# Varying a minibinder against the microcompartment protein PduM

The target was PduM, a bacterial microcompartment protein from Gammaproteobacteria, and the binder was a three-helix protein of 64 residues.

Target sequence: MNQQTSTQIFVNGECANVQVKDLILGINHLMTQIEKPQLITVIRVILPDPFLLKALFSFDVSLPAIQTLFDAIAIGIKIELVVHRQLLPMLSVDSLVSLPVEITDHKGLPVEPITSSIIDYSDVALLEHCWLLTVDKPLVTYLAREHIQRHKISFITKKGGLANALGKNRWLRRRHTEN

Starting binder: SDEDAALDTVDAGFTSEEIEEMLAKARKMLEEALAGDPDDEDNREFIRFIRRIINFAEKVLAGR

Here is the predicted structure of the unmutated complex.
Amino acid sequence: MNQQTSTQIFVNGECANVQVKDLILGINHLMTQIEKPQLITVIRVILPDPFLLKALFSFDVSLPAIQTLFDAIAIGIKIELVVHRQLLPMLSVDSLVSLPVEITDHKGLPVEPITSSIIDYSDVALLEHCWLLTVDKPLVTYLAREHIQRHKISFITKKGGLANALGKNRWLRRRHTEN
Amino acid sequence: SDEDAALDTVDAGFTSEEIEEMLAKARKMLEEALAGDPDDEDNREFIRFIRRIINFAEKVLAGR
């Protein structure tokens, strides 16, 4: 017997912390690697690479890792992605809101999507110390901008070559974000 | 291993054109990180991370 059965999924409370390797053999196999799998409500994917992210937001279920994540969503498990902050420009607000996933950077700062092209105070009033993921060139009101500066909220800046790398999902349309 | 899983994701899910498009973007991110602060631990960690991804994708293309 090889040592493959000794692979352990790190669990913190009701959250299973996984890597791509933990997702490739299907949801049933993943659950056998978790102590008390019936208690897990969150799967947290640690430091996914750009190809995994593109496949996920493209709904490419032909990939085993993506099928596993979609199977988890289908049974009510929440997905969290821990994304290196230098990969955040890859994200688009349209892609992020298309799936029931939450994102933090690698230091635990949440990524908050705002789909409105006008960002006013009510959009940011409850936010602090986070990243904002917005449409391109939003209009930010004076009170919203003051709150953003005061509470260490940062815009994800589209720089480098990865801006909108997730954007053109065949299935993802502007009409879906309007519903 | 993590390397095997990353190769499987890239090899199984992407055309050569898609891999080359992502590689161009990843190489630009690497160039920007190398031009950044060499003493920033987050930046050094990112450089190691993105280099591994570039190497995996290059291996997949080379095997095609």

The site spanned several target helices and loops. At the start, binder helices 1 and 2 met the region around target K21, P50, F51 and K54. Binder helix 3 ran from there past target D49 to H84, Q86 and L87, with polar contacts to H106 and K107.

All structures and outcomes here were computed from models of the binding interface, and none was measured. Each variant was built on the best design so far, called the baseline, and compared with it.

## 1. I19M, E32P and F46Q

Against the starting baseline, I19M, E32P and F46Q were predicted to make a much poorer binder. The variant had no reliable placement on the target.

In helix 2 of the binder, I19 had rested on target F51, while E32 had only grazed target K159 and G160. Binder F46, in helix 3, had covered target H84, Q86 and L87. Glutamine offers less nonpolar surface than phenylalanine, and proline can disrupt a helix, so either could have contributed. The mutations were not separated, and all were dropped.

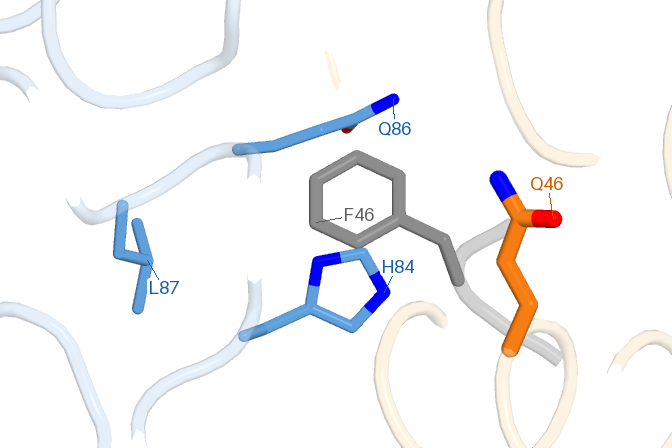
F46Q beside target H84, Q86 and L87, with the old side chain in gray, the new one in orange and target residues in blue. The close-ups each come from a single predicted structure, whose polar contacts are dashed; the text follows the consensus of the predictions, so the two can differ.

## 2. A5S, M29Q and F49L

Applied to the baseline, A5S, M29Q and F49L strongly disfavored binding in the prediction. No dependable complex emerged.

Each mutation altered a packing residue in a different binder helix. A5 had touched target K21, M29 had met target L87, and F49 had lain against target D49 and L87. The polar glutamine and the smaller leucine may together have left L87 poorly covered, though no single cause could be assigned. The starting design remained the baseline.

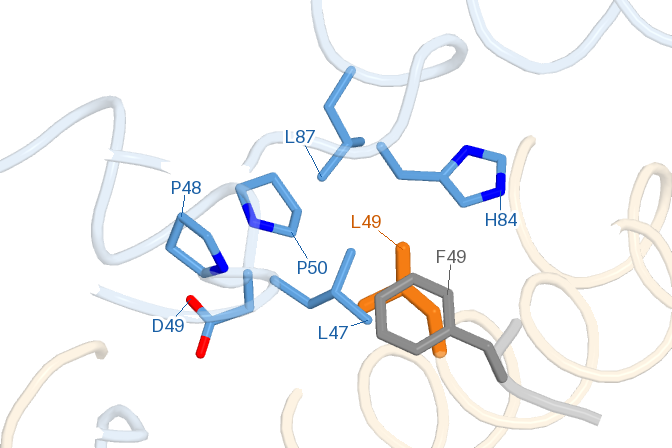
F49L with target L47, P48, D49, P50, H84 and L87.

## 3. V10M

V10M on the binder raised predicted binding far above the baseline.

Position 10, in binder helix 1, packed against target F51 both before and after. Methionine is longer and more flexible than valine, and its sulfur interacts well with aromatic rings, so it may have fitted F51 more closely. It also generally suits a helix better. Earlier in the same helix, binder D2 gained contact with target Q19 and binder A5 with target I24, suggesting that the whole helix sat better. V10M was carried forward.

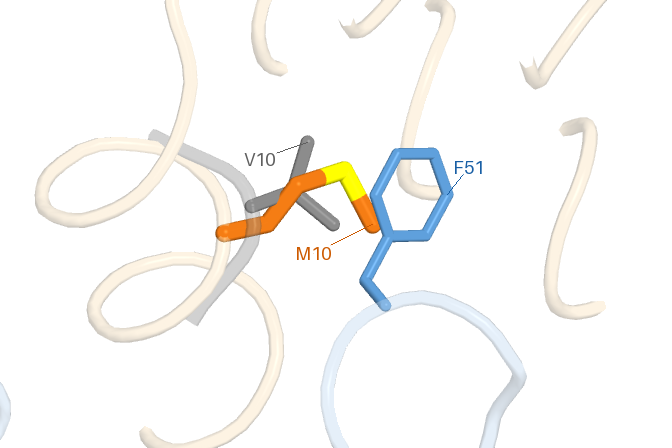
V10M next to target F51.

## 4. F49L

With F49L, the binder was expected to bind much less tightly than the baseline.

In this baseline, binder F49 in helix 3 packed against target L47 and L87. Leucine only brushed those residues and target H84. At a distance, binder D2 exchanged its contact with target Q19 for a salt bridge to target K21. Since leucine is also hydrophobic, the loss probably reflected the missing reach and breadth of the aromatic ring. This mutation may also have been enough to explain variant 2, and F49 was retained.

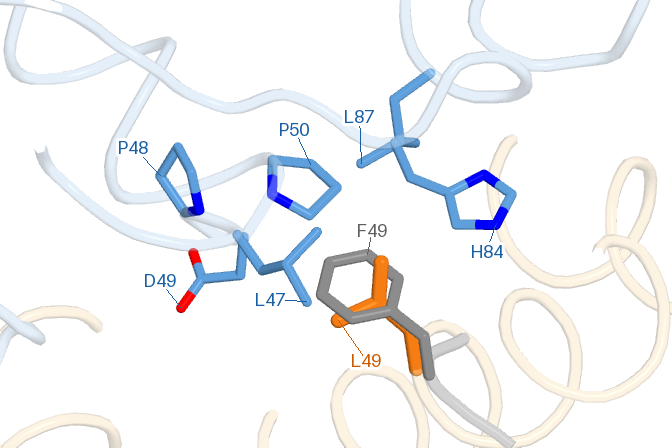
F49L among target L47, P48, D49, P50, H84 and L87.

## 5. A6F and G13R

Following A6F and G13R, the modelled complex was far less stable than the baseline. The binder's position on the target became uncertain.

Both mutations enlarged small residues in binder helix 1. A6 had lightly touched target V20 and D49, and the backbone of G13 had formed a hydrogen bond with target R174. Phenylalanine may have lacked room, while the new arginine may have crowded the backbone contact or been repelled by target R173 and R174. Neither explanation was tested alone, and neither mutation was kept.

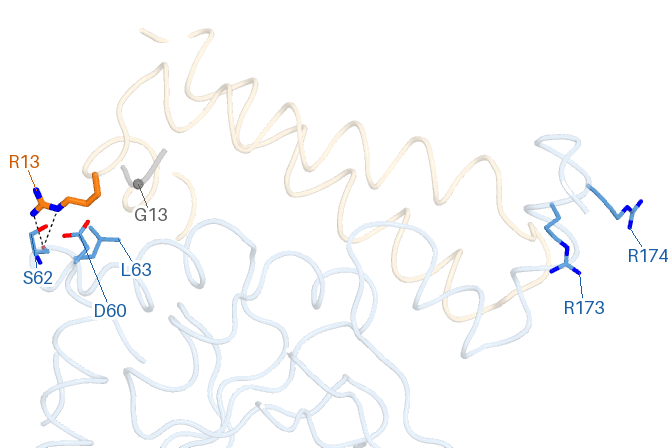
G13R near target D60, S62, L63, R173 and R174.

## 6. A6H and F49D

Compared with the baseline, A6H and F49D were predicted to leave a far weaker binder. The model gave no trustworthy binding orientation.

Histidine put a ring where binder A6 had just reached target V20 and D49. Aspartate replaced the binder ring that had covered target L47 and L87, bringing a negative charge to a nonpolar patch near the target's own D49. Given the result for F49L alone, F49D was a plausible cause, although A6H could have added to it. Both were discarded.

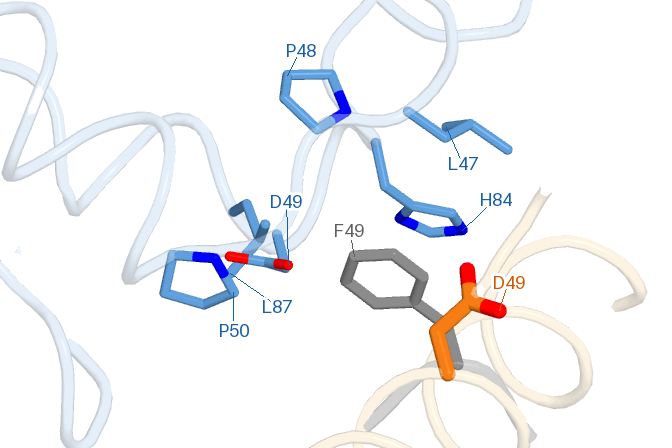
F49D, with the variant laid onto the earlier design's pose, beside target L47, P48, D49, P50, H84 and L87.

## 7. A12R and E45Q

Added to the baseline, A12R and E45Q favored binding in the model.

Binder A12, in helix 1, had scarcely reached target L63, whereas arginine packed against both L63 and P64. Its long hydrocarbon stem can cover a nonpolar surface while the charged tip stays in water. In binder helix 3, Q45 kept the contact that E45 had made with target H84, now without a charge. Nearby, binder D42 gained packing against target K107. The share owed to each mutation was unknown, and both entered the baseline.

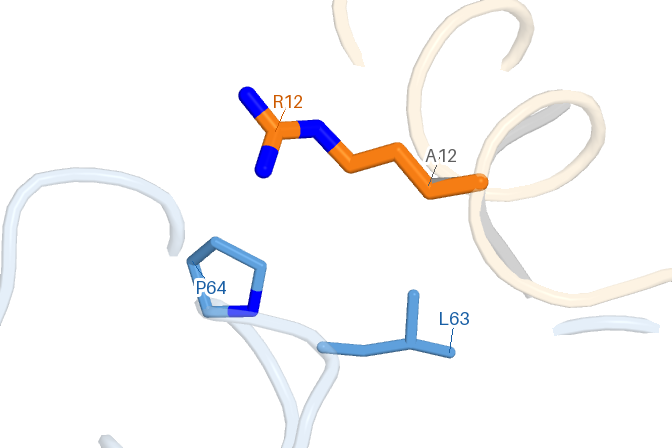
A12R alongside target L63 and P64.

## 8. A33L

A33L on the binder brought computed binding well below the baseline.

Binder A33, in helix 2, had made only glancing contact with target Q86. Leucine did little more, skimming H84 and Q86. Meanwhile, binder D42 lost its salt bridge to target R85 and its packing on target K107, and binder M22 lost contact with target K54. The extra bulk appeared to disturb the fit elsewhere without gaining a useful contact of its own. Alanine stayed.

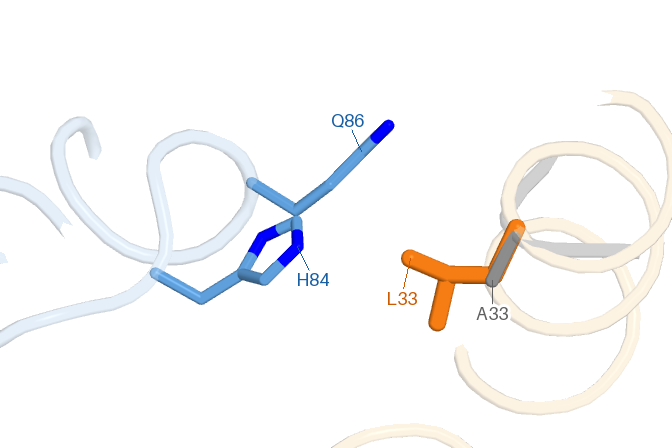
A33L near target H84 and Q86, with the old binder laid onto the new pose.

## 9. D42T

With D42T, the binder was expected to hold the target far less tightly than the baseline. It could not be placed with confidence.

Binder D42, in helix 3, had formed salt bridges with target R85 and K107, a hydrogen bond with H106 and a backbone hydrogen bond with H84. Threonine can form hydrogen bonds, but it has no charge to pair with this basic cluster. Polarity alone therefore seemed insufficient here, and the mutation was rejected.

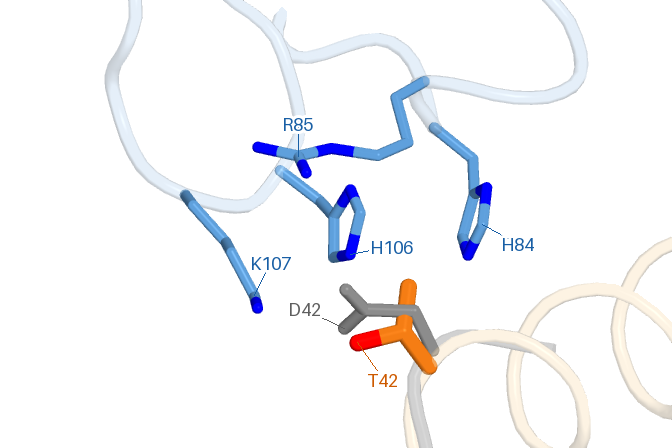
D42T, with the variant laid onto the earlier design's pose, among target H84, R85, H106 and K107.

## 10. I19F and D42L

Following I19F and D42L, the predicted complex was much less stable than the baseline. Again, no convincing bound arrangement was found.

Leucine at binder position 42 could supply neither salt bridges to target R85 and K107 nor a side-chain hydrogen bond to H106. That agreed with the apparent need for charge seen with D42T. Phenylalanine at binder position 19 might have crowded target F51, where isoleucine had packed, but its effect could not be separated. The baseline was unchanged.

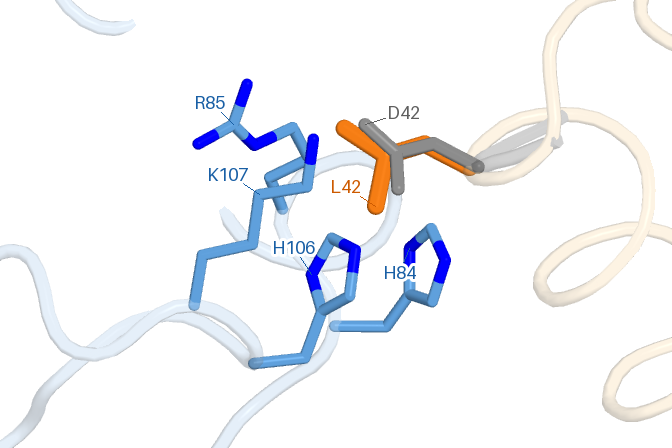
D42L, with the variant laid onto the earlier design's pose, beside target H84, R85, H106 and K107.

## 11. A26V

Against the baseline, A26V was predicted to leave binding essentially unchanged.

Binder A26, in helix 2, had no consistent contact with the target, while valine reached target P50. However, binder F49 lost its own contact with P50, and binder M29 gained target L87 while losing G161. The gains and losses may have cancelled, with packing redistributed across the same surface. A26V was not carried forward.

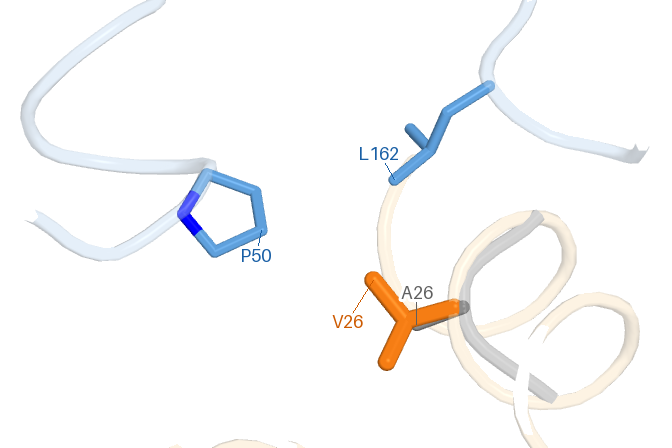
A26V with target P50 and L162.

## 12. T9N and E18Y

Applied to the baseline, T9N and E18Y heavily disfavored predicted binding.

Binder E18, in helix 2, had formed a salt bridge with target R173. Tyrosine gave that up, instead packing on target F51 and K54 and hydrogen bonding to the F51 backbone. In helix 1, binder T9 had grazed target V20, L52 and L63, whereas N9 packed on I24. Binder F14 gained target L63, but R12 lost it, and binder A5 lost target V20 and I24. The new contacts apparently did not repay the missing salt bridge and the altered helix 1 packing. Neither mutation was kept.

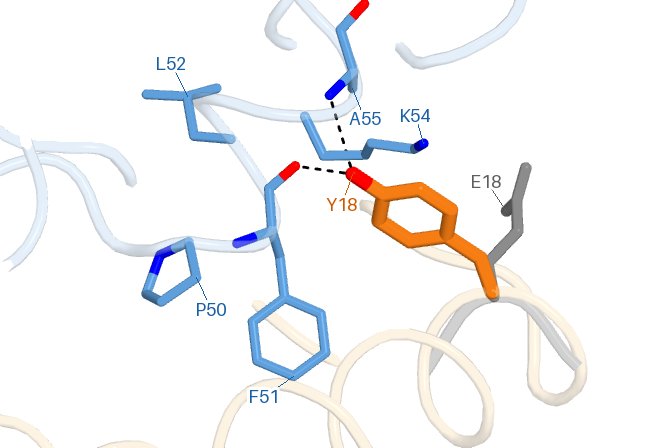
E18Y near target P50, F51, L52, K54 and A55, with the old binder laid onto the new pose.

## 13. M22A

M22A on the binder lowered modelled binding sharply relative to the baseline. The variant had no well-defined position on the target.

Binder M22 had extended from helix 2 across target P50, F51 and K54. Alanine suits a helix, but its methyl group is too short to cover that surface. The mutation probably opened a gap in the hydrophobic packing around F51, and methionine was retained.

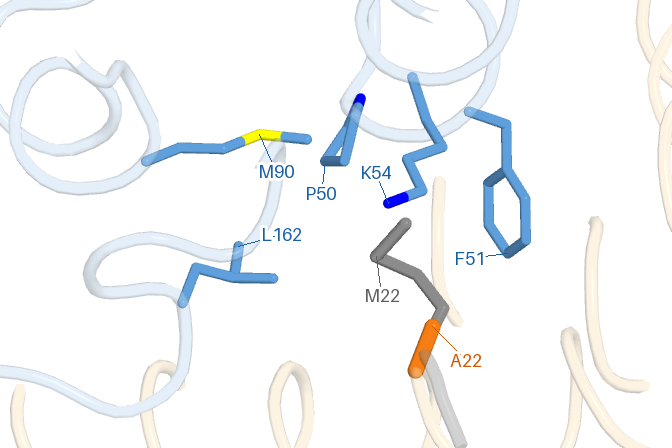
M22A, with the variant laid onto the earlier design's pose, among target P50, F51, K54, M90 and L162.

## 14. T9I, A26L and K28E

With T9I, A26L and K28E, the binder was expected to bind more tightly than the baseline.

Binder I9 extended the light contacts of T9 to target F51 and A65, and binder L26 packed on target P50. Binder K28, in helix 2, had rested on target G161, while E28 only skimmed L162. Nearby, binder K25 traded packing on G161 for a hydrogen bond to its backbone and gained target A165. Binder D2 formed a hydrogen bond to the target K21 backbone, although binder R12 lost target L63 and binder M29 lost G161.

Added nonpolar coverage and the new hydrogen bonds may have outweighed those losses. Reaching P50 had not been enough for A26V, so that contact alone could not be credited. All three mutations were carried forward.

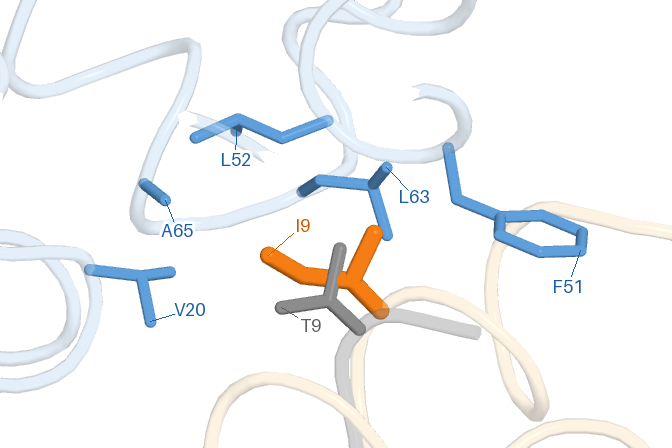
T9I among target V20, F51, L52, L63 and A65.

## 15. I9N, M29L and I53T

Following I9N, M29L and I53T, the complex was computed to be about as stable as the baseline.

Binder N9 kept light contact with target F51, L52 and L63. Binder L29 still packed on target M90 and L162 but lost L87, and T53 in binder helix 3 kept target F51 but lost D49. Elsewhere, binder R12, E32 and Q45 gained packing on target L63, K159 and H84 respectively, while binder D2 lost its backbone hydrogen bond to target K21.

These changes may have offset one another. The tolerance of asparagine at position 9 also made E18Y the likelier cause in variant 12, though the backgrounds differed. The baseline stayed as it was.

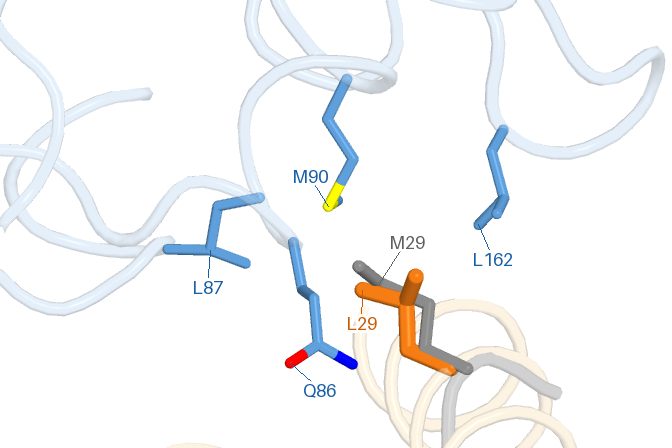
M29L beside target Q86, L87, M90 and L162.

## 16. E18S, K25Y and F46I

Against the baseline, E18S, K25Y and F46I were predicted to give a substantially poorer binder.

The binder shifted on the target. Its S18 made no lasting contact, forfeiting the salt bridge to target R173. Binder Y25 packed on target M90 in place of the lysine's contacts with G161, L162 and A165, and binder I46 kept target H84 and Q86 but lost L87. Binder M29 also lost target M90 and L162, possibly displaced by the tyrosine, and D2 lost its hydrogen bond to target K21. With so much changed, no single mutation could be blamed, and none was kept.

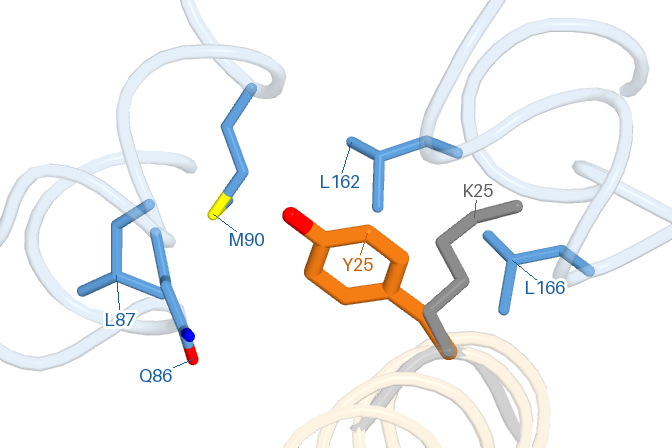
K25Y near target Q86, L87, M90, L162 and L166, with the old binder laid onto the new pose.

## The final design and what the target wants

The best design was variant 14, carrying T9I, V10M, A12R, A26L, K28E and E45Q. It was predicted to bind far better than the start, with a confidently modelled interface.

Final binder: SDEDAALDIMDRGFTSEEIEEMLAKLREMLEEALAGDPDDEDNRQFIRFIRRIINFAEKVLAGR

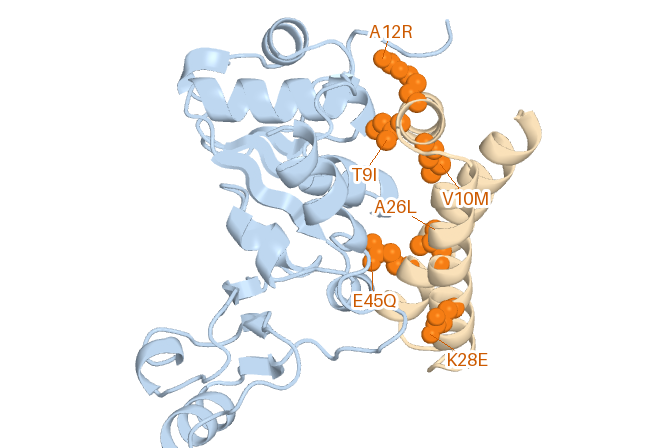
The whole final complex, with the target in pale blue, the binder in pale orange and side chains that differ from the start as orange spheres.

The predictions favored a hydrophobic enclosure of target F51, built from binder M10, F14, I19, M22, I53 and A57. Long, flexible methionines at positions 10 and 22 had the clearest support. Around target L87, they favored an aromatic ring at binder position 49, accompanied by F46 and M29, although those two were never varied alone.

Among polar contacts, the predictions favored aspartate at binder position 42, facing target H106 and K107. They probably also favored glutamate at position 18, paired with target R173. Binder R12 on target P64, L26 on P50 and K25 on the G161 backbone belonged to the best design, but their individual value was unresolved.

The models argued against shrinking binder M22 or F49, removing the charge of D42, or adding bulk at A33. Larger residues at binder A6 and G13, and proline in helix 2, appeared only in combinations that fared badly. Overall, the predictions favored close nonpolar packing around target F51 and L87, flanked by acidic binder residues facing the target's basic side chains.